Side-chain changes in a minibinder against an NADPH-dependent FMN reductase

The binder covers a patch of NADPH-dependent FMN reductase made of helices, a strand and neighboring loops, where exposed hydrophobic side chains lie among many acidic ones. Every structure and outcome here is computed, and none has been confirmed by experiment.

Target sequence: MGSKTLVLGISGSPRKDGNTDVAVKKVLEIISRLRDVETVFIRVADFNIKHCRGCRECMRIGECAIRDDDFNLILEKLMEADMIVVGAPVFWSSPPGVMKDFIDRTHGFYTDPKRLLGKKVGIISVAADSGFESHEEILSWMRIYGAEIVGKVRIYAREKGEILQKPEEMAKLERFARLLAENLQ

Starting binder sequence: QSPRRPRVPSPERARGKPAVRRLLLDILRRRRRRARERARSPSPAERRRARRDLAIYERQIRRVERLLRE

The two are predicted to dock like this:
Amino acid sequence: MGSKTLVLGISGSPRKDGNTDVAVKKVLEIISRLRDVETVFIRVADFNIKHCRGCRECMRIGECAIRDDDFNLILEKLMEADMIVVGAPVFWSSPPGVMKDFIDRTHGFYTDPKRLLGKKVGIISVAADSGFESHEEILSWMRIYGAEIVGKVRIYAREKGEILQKPEEMAKLERFARLLAENLQ
Amino acid sequence: QSPRRPRVPSPERARGKPAVRRLLLDILRRRRRRARERARSPSPAERRRARRDLAIYERQIRRVERLLRE
């Protein structure tokens, strides 16, 4: 028996069990109901991710030179995954700083821009009212490394847990998850 | 063929929230599973490398399991 398809859910929320965590977990749950896959959920804020120092050593060696934190734990799961469901709240038209620190630390992948070839990405943006366009652009960063963006969904929610009281938003998540599952074949 | 695997911290350096330890344990268990497959390779050199890897991963898994109990 070969390795099972892996779907990795990444939440960039600084807040445990907020709307983004709920959305990402719900999508993973639906995909696992529709397909025989393994799912893993992580929230970046649970991990110690030091900010990029701008040293550009990654461009010489193909990986980030910072090794005394938790970045490589997340990176290993990302490299193992066949599909990544990445979600974050919109903070000032962008993901929160903790998520941006993780994104920045992947810069060394650019030394081989086919490094994520074959991987599929679904994007979840959560905002009270606006900022989705820039947020989606930033959360599409893995496309630069060869990943395929197979879908994006915009979720309107503000207060913690609010999404659970919004059936139209939950229906969007269900349709989104079905689209992602179809892309797993 | 899997992409290049990142270097992960040793169990002694794994700190912080239980989420970090759980992810490290998941990674080590998957690495152990793959090493068990490699230990059945037709290549004697690959079998030897796989057995060395298995010993390392099993020690690391036991250490992380202890940390999760503490």
């Amino acid at each position: 028996m070969g390795s099972k398809t892996l779907v990795l859910g990444i939440s960039g929320s600084p807040r445990k069990d907020g709307n983004t965590d709920v959305a990402v977990k719900k999508v993973l749950e639906i995909i696992s109901r529709l397909r025989d896959v393994e799912t893993v959920f992580i929230r970046v804020a649970d991990f110690n991710i030091k900010h990029c120092r701008g040293c550009r050593e990654c461009m010489r060696i193909g990986e980030c030179a910072i090794r005394d934190d938790d970045f490589n734990l997340i990176l290993e799961k990302l490299m193992e995954a066949d599909m990544i469901v990445v979600g974050a709240p919109v903070f000032w038209s962008s993901p929160p700083g903790v998520m941006k620190d993780f994104i920045d630390r992947t810069h060394g992948f650019y030394t081989d821009p086919k490094r994520l070839l074959g991987k599929k990405v679904g994007i979840i943006s959560v905002a009270a009212d606006s900022g989705f366009e820039s947020h989606e652009e930033i959360l599409s960063w893995m496309r630069i490394y060869g990943a395929e963006i197979v879908g994006k969904v915009r979720i309107y929610a503000r207060e913690k847990g609010e999404i659970l009281q919004k059936p139209e938003e939950m229906a969007k998540l269900e349709r989104f998850a079905r689209l992602l599952a179809e892309n797993l074949q | 063929q899997s992409p290049r695997r990142p270097r992960v911290p040793s169990p002694e350096r794994a700190r912080g929230k239980p989420a970090v330890r759980r992810l490290l344990l998941d990674i080590l268990r998957r690495r152990r599973r793959r090493a068990r497959e490699r230990a059945r390779s037709p290549s004697p050199a690959e079998r030897r490398r796989a057995r060395r890897d298995l010993a390392i991963y099993e020690r690391q898994i036991r250490r992380v399991e202890r940390l999760l109990r503490e």

The 70-residue binder meets the target through an N-terminal loop and its first helix. Binder V20, L23, L24 and I27 cover a hydrophobic patch around target F47 and L73, while binder R30, R31 and R34 pair with target E38, E76 and E80. All changes are to the binder, and each variant is built on and compared with the baseline, the best design up to that point.

The variant with L23->F and I27->M looks like a large step backward in predicted binding. In the first helix, binder L23 nestles among target I42, F47, L73, I74 and K77, and binder I27 rests on target L73, E76 and K77. The variant has no reliable placement, perhaps because a ring and a longer chain crowd this patch.

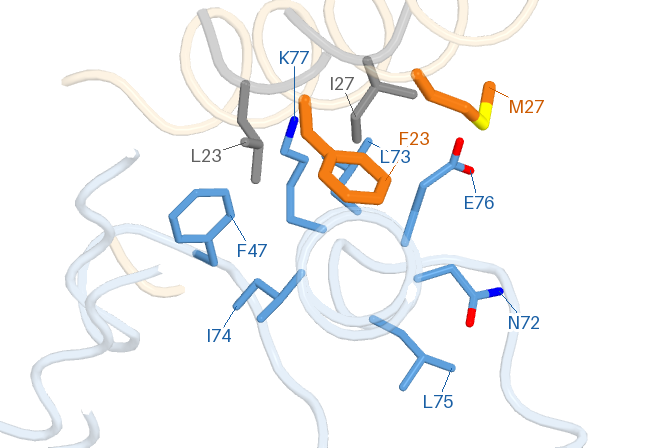
L23->F and I27->M on the baseline pose near target F47, L73 and K77, with old side chains gray, new ones orange and target residues blue. Here and below, any dashes link polar atoms that lie close in one sampled model; the text counts only contacts that most of the models share.

Adding R5->Q, V8->D, D26->T and R34->V should make binding much weaker. Binder R5 only grazes the target, but V8 covers target L73, and D26 and R34 form salt bridges with target K77 and E80. No dependable pose emerges. Losing both bridges while putting a charge beside a leucine may explain it.

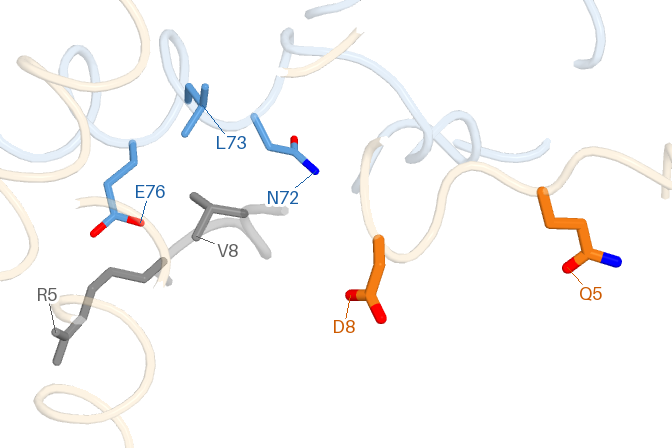
V8->D and R5->Q on the baseline pose, with target N72, L73 and E76.

With P6->K, V8->I and E37->R, modelled binding is about equal to the baseline's. Both loop positions let go of the target, including its L73, and helix position 37 loses a faint touch on target M1. Binder R13 gains hydrogen bonds to the backbone of target R67 and D69, possibly offsetting the lost packing. The changes are not kept.

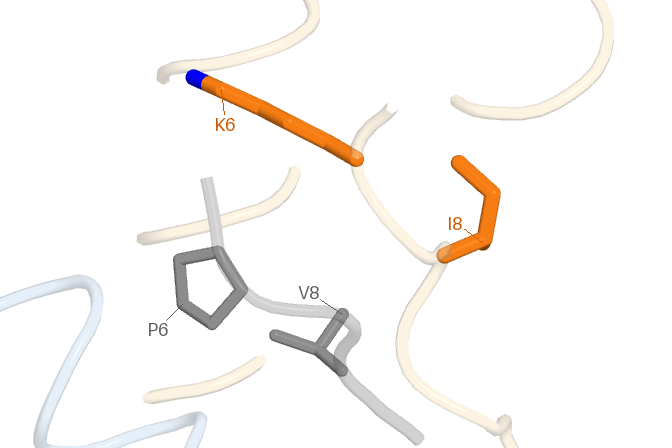
P6->K and V8->I, with the old binder laid onto the new pose and no target residue close enough to draw.

If K17->A, A19->R, R30->Q and E37->Y are applied, binding is expected to drop. Binder K17 and A19 sit against target D46, and binder R30 bridges target E38 and E80. The variant cannot be placed with confidence, so the lost bridges and the added bulk at position 19 are only suspects.

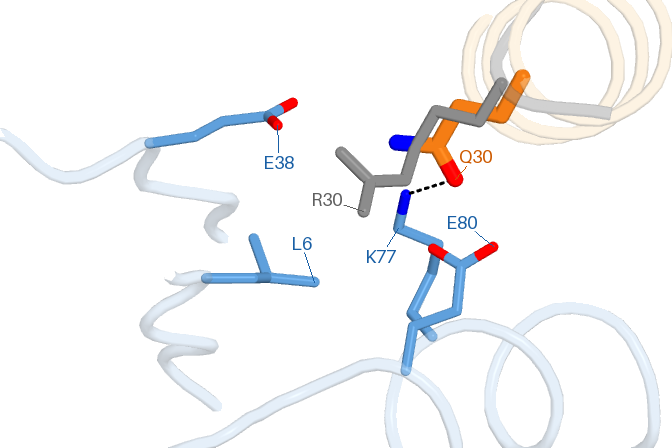
R30->Q, with target E38, K77 and E80.

For R5->I, L23->I and I27->M, the prediction is a decrease in binding. The pose again becomes uncertain. Isoleucine keeps position 23 hydrophobic but branches nearer the backbone, which may fit the hollow by target I42 and F47 poorly. Methionine at 27, now in two losing variants, could equally be responsible.

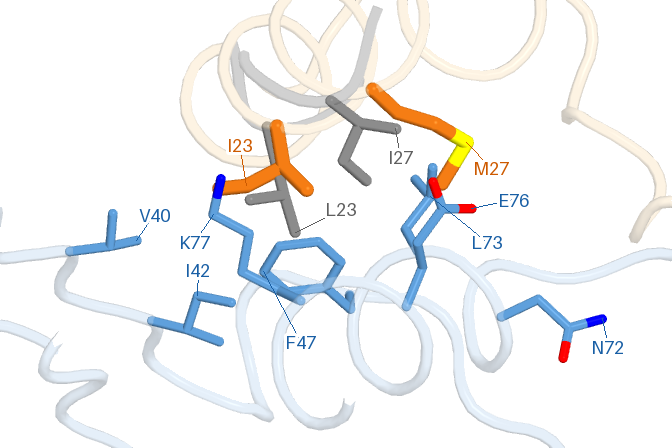
L23->I and I27->M, with target I42, F47, L73 and K77.

Next to the baseline, the variant with R5->H, R13->K and D26->W is predicted to bind far worse. The two loop arginines hardly reach the target, whereas binder D26 pairs with target K77. No convincing pose remains, plausibly because tryptophan puts a bulky ring between charged side chains.

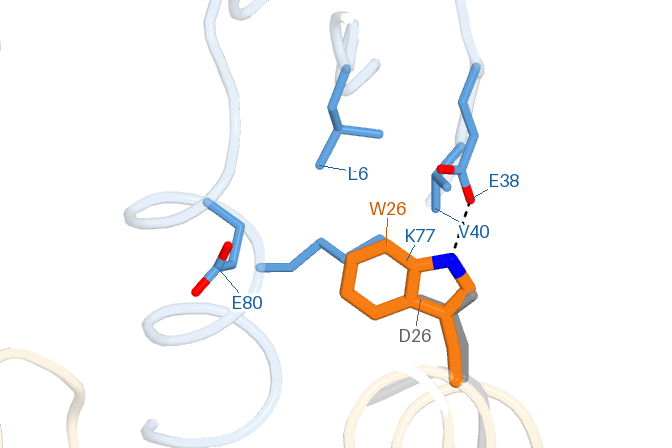
D26->W, with target E38, V40 and K77.

The combination of R4->D, R7->P and R30->H looks like a wash in the predictions. The loop loses its salt bridge to target E63, its backbone hydrogen bond to target N72 and the packing of binder P6. Binder H30 trades arginine's salt bridges for hydrogen bonds to target E38 and K77, and relief from like charge near that lysine may compensate. The baseline stays.

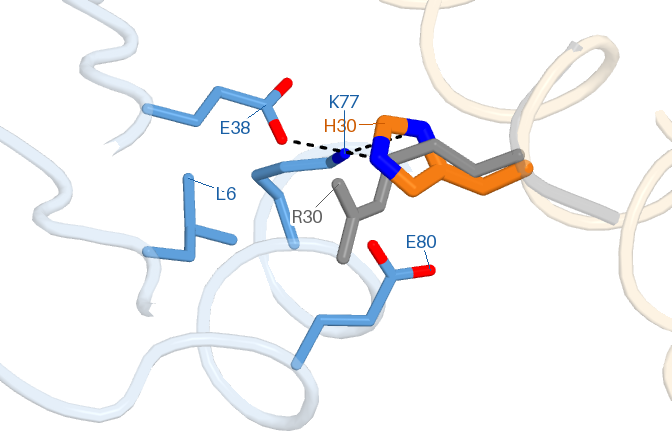
R30->H, with target E38, K77 and E80.

Introducing R34->K and E37->Q should make binding no different. Binder K34 does not hold arginine's salt bridge to target E80, and Q37 brushes target M1 as glutamate did. That bridge therefore seems dispensable here, at least with the positive charge retained. Neither change is kept.

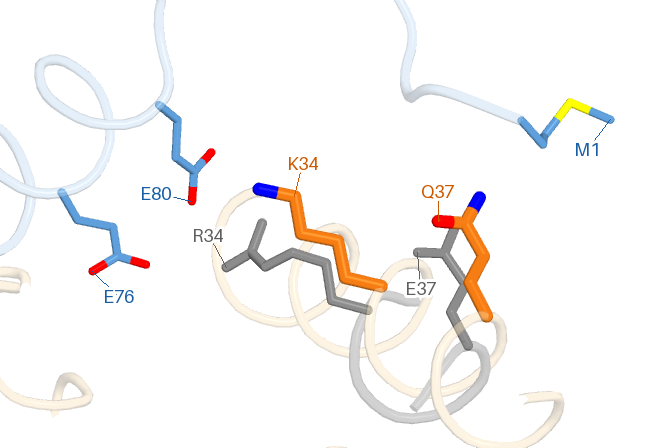
R34->K and E37->Q, with target M1, E76 and E80.

With R7->T, P9->E and D26->W, computed binding falls far below the baseline's. Binder R7 had a backbone hydrogen bond to target N72, and binder P9 lay on target L73; the variant finds no trustworthy pose. Tryptophan at 26 is suspect again, though glutamate at 9 also brings negative charge to an acidic surface.

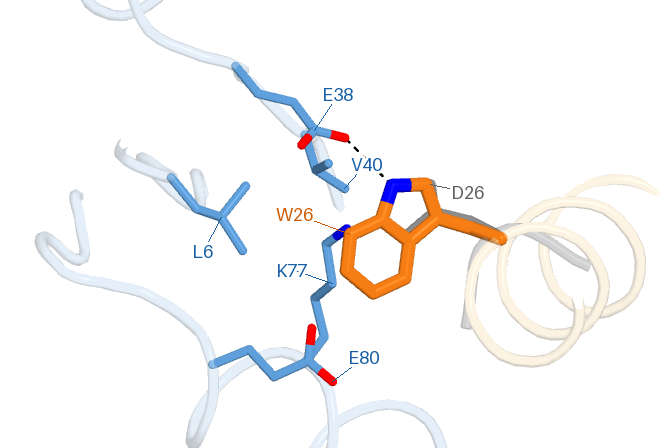
D26->W, with target E38, V40 and K77.

If R4->D, V8->I, I27->V and R30->H go in together, binding is expected to rise. Binder D4 gives up the bridge to target E63, while I8 stays on target L73. The smaller V27 keeps target L73 and E76 but leaves K77, and H30 rests against target E80 without arginine's salt bridges. Shorter side chains may seat the helix better. Only I27->V has not already appeared in a neutral variant, but it is never tested alone. All four enter the baseline.

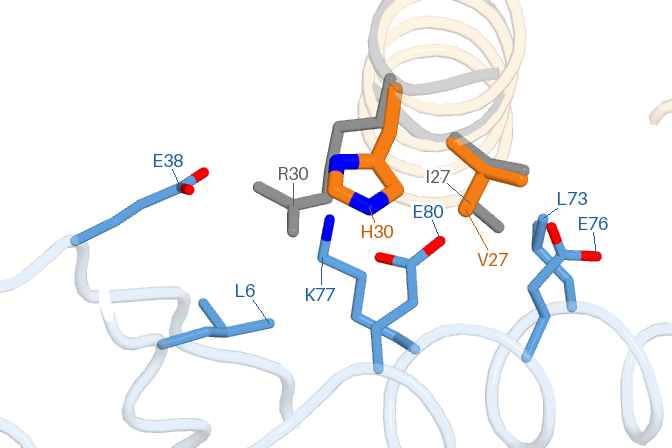
I27->V and R30->H, with target L73, E76, K77 and E80.

For K17->R and D26->N, the prediction is an increase in binding. Binder K17, just ahead of the helix, now only skims target D46, and arginine instead forms a salt bridge with target D70. Binder D26 attracted target K77 but sat near the like charge of target E38; neutral asparagine hydrogen-bonds to both. Binder H30 also gains a hydrogen bond to target E38, while V20 leaves target D70. Either change could account for the gain, and both are carried forward.

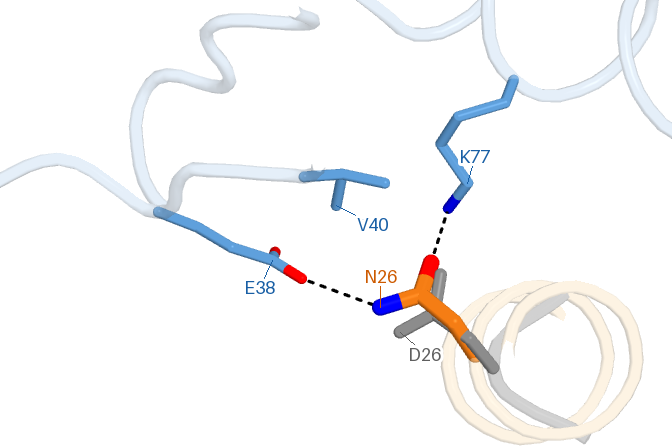
D26->N, with target E38, V40 and K77.

Against this baseline, the variant with P9->I, V20->D and E37->W is predicted to bind far worse. Binder P9 and V20 cover target L73 and F47, while E37 has no lasting contact. The pose becomes unreliable. Aspartate is a plausible cause, since it sets a negative charge against an aromatic ring flanked by acids.

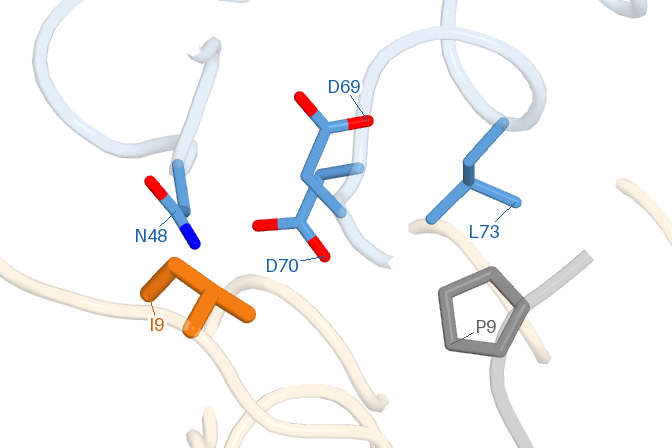
P9->I on the baseline pose, with target D69, D70 and L73.

The set P9->G, R17->L and H30->F looks like a large predicted setback. Leucine cannot keep the salt bridge to target D70, phenylalanine cannot hydrogen-bond to target E38, and glycine has no side chain for target L73. With no credible pose, these costs cannot be separated.

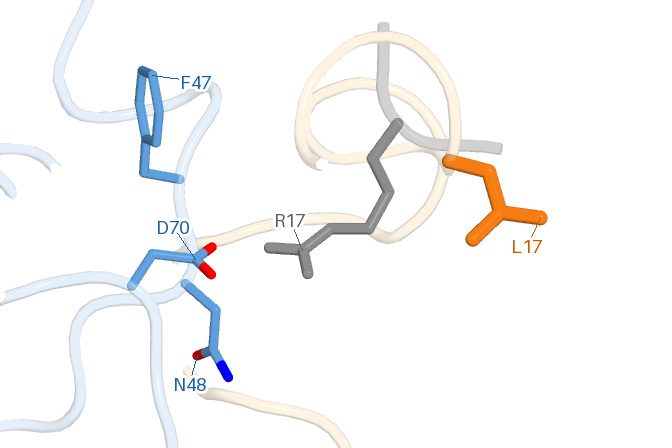
R17->L on the baseline pose, with target F47, N48 and D70.

Adding R7->D and V20->R should weaken binding. Binder D7 removes a like charge near target R67 and makes a backbone hydrogen bond to target N72, while R20 keeps target F47 and adds a salt bridge to target D70. Binder P6 and A19 lose packing on target N72 and F47, respectively. The contacts do not clearly explain the loss, though position 20 may prefer a compact, uncharged side chain.

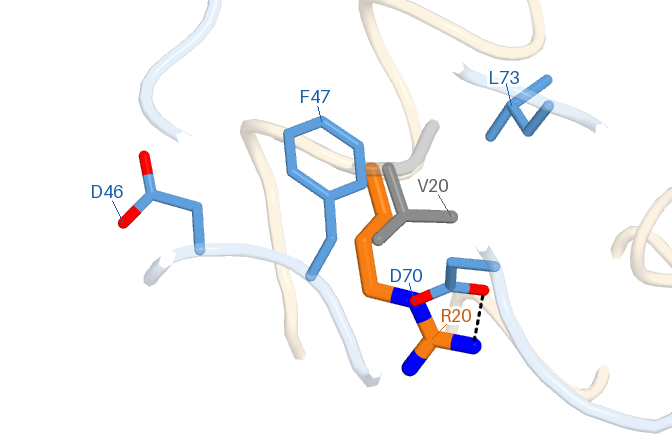
V20->R, with target D46, F47, D70 and L73.

With P9->Q, L23->I and R34->D, modelled binding is far poorer than the baseline's. No pose is dependable. Binder R34 now bridges target E76 and E80, which would probably both repel aspartate. The variant also alters the central leucine again and puts a polar group by target L73.

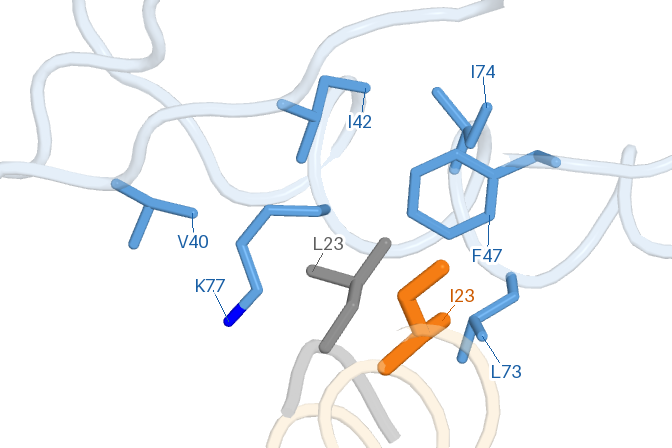
L23->I on the baseline pose, with target I42, F47, L73 and I74.

If P6->K, P9->M and E37->R are applied, binding is expected to go up. Binder K6 leaves target N72, and R37 just reaches target S3. Binder M9 keeps proline's contact with target L73 and extends to D70, and binder R13 gains a hydrogen bond to the backbone of target D69. Methionine's reach may help, as may the added positive charge near an acidic surface. All three join the baseline.

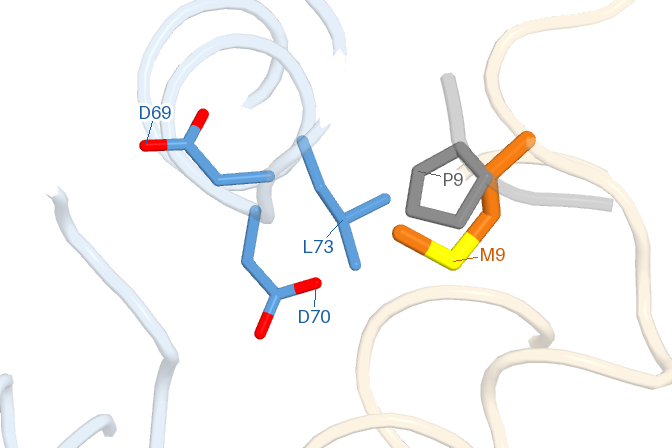
P9->M, with target D69, D70 and L73.

For R21->L, R49->Q and V64->T, the prediction is stronger binding. Position 21 in the first helix and positions 49 and 64 in the second make no stable target contact before or after. Binder M9 and R13 even lose their newest contacts, and M9 leaves target L73 too, so the interface does not explain the gain. The three changes are kept.

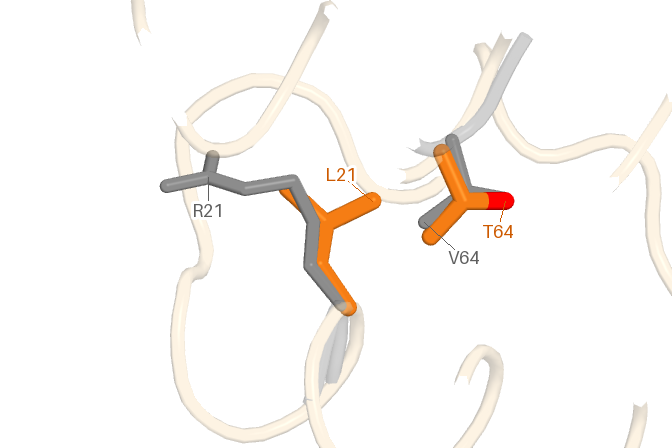
R21->L and V64->T, with no target residue close enough to draw.

Next to the baseline, the variant with A19->P and E65->R is predicted to bind far worse. Binder A19 sits against target D46, while E65 in the second helix is off the interface. The variant has no secure placement, perhaps because proline distorts the start of the binding helix.

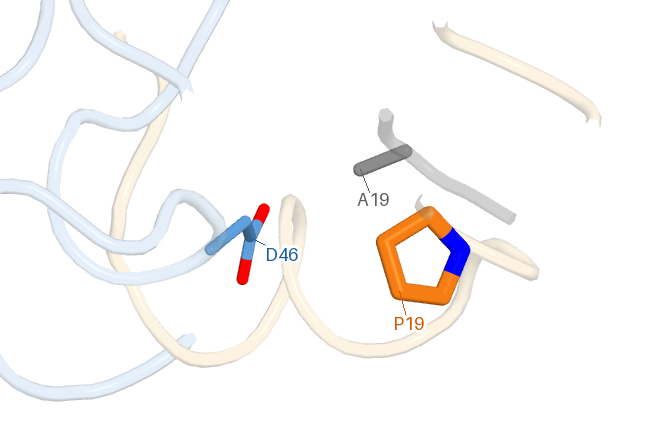
A19->P on the baseline pose, with target D46.

The best design overall is the baseline reached with R21->L, R49->Q and V64->T. It has a confidently modelled interface and far better predicted binding than the start. In this model binder K6 bridges to target E63, and binder D4 lies near the like charge of target E76.

Final binder sequence: QSPDRKRIMSPERARGRPAVLRLLLNVLRHRRRRARRRARSPSPAERRQARRDLAIYERQIRRTERLLRE

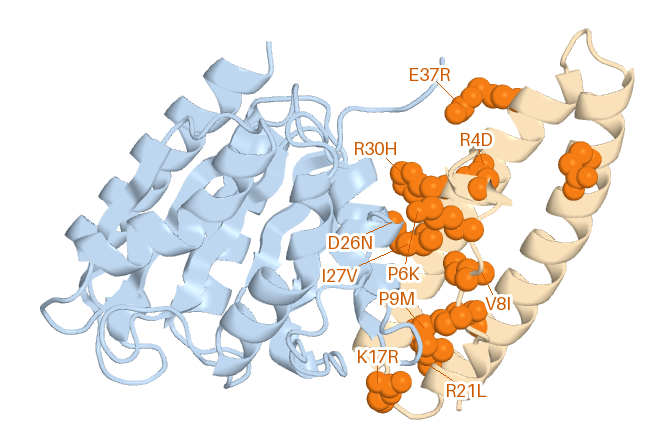
The final complex, with the target pale blue, the binder pale orange and side chains that differ from the start as orange spheres.

The predictions favor a helix with modest aliphatic side chains over target I42, F47, L73 and I74: valine at binder positions 20 and 27, leucine at 23 and 24, and alanine at 19 beside target D46. Around that core they favor arginine at 17 for target D70, asparagine at 26 between target E38 and K77, histidine at 30 for target E38 and E80, and arginines at 31 and 34 for target E76 and E80. The loop's contacts shift between models and seem less essential. Because changes always come in groups, each preference is an inference. The predictions argue against charge at binder position 20, replacing L23, methionine at 27, large rings at 26 or 30, proline at 19 and acid at 34.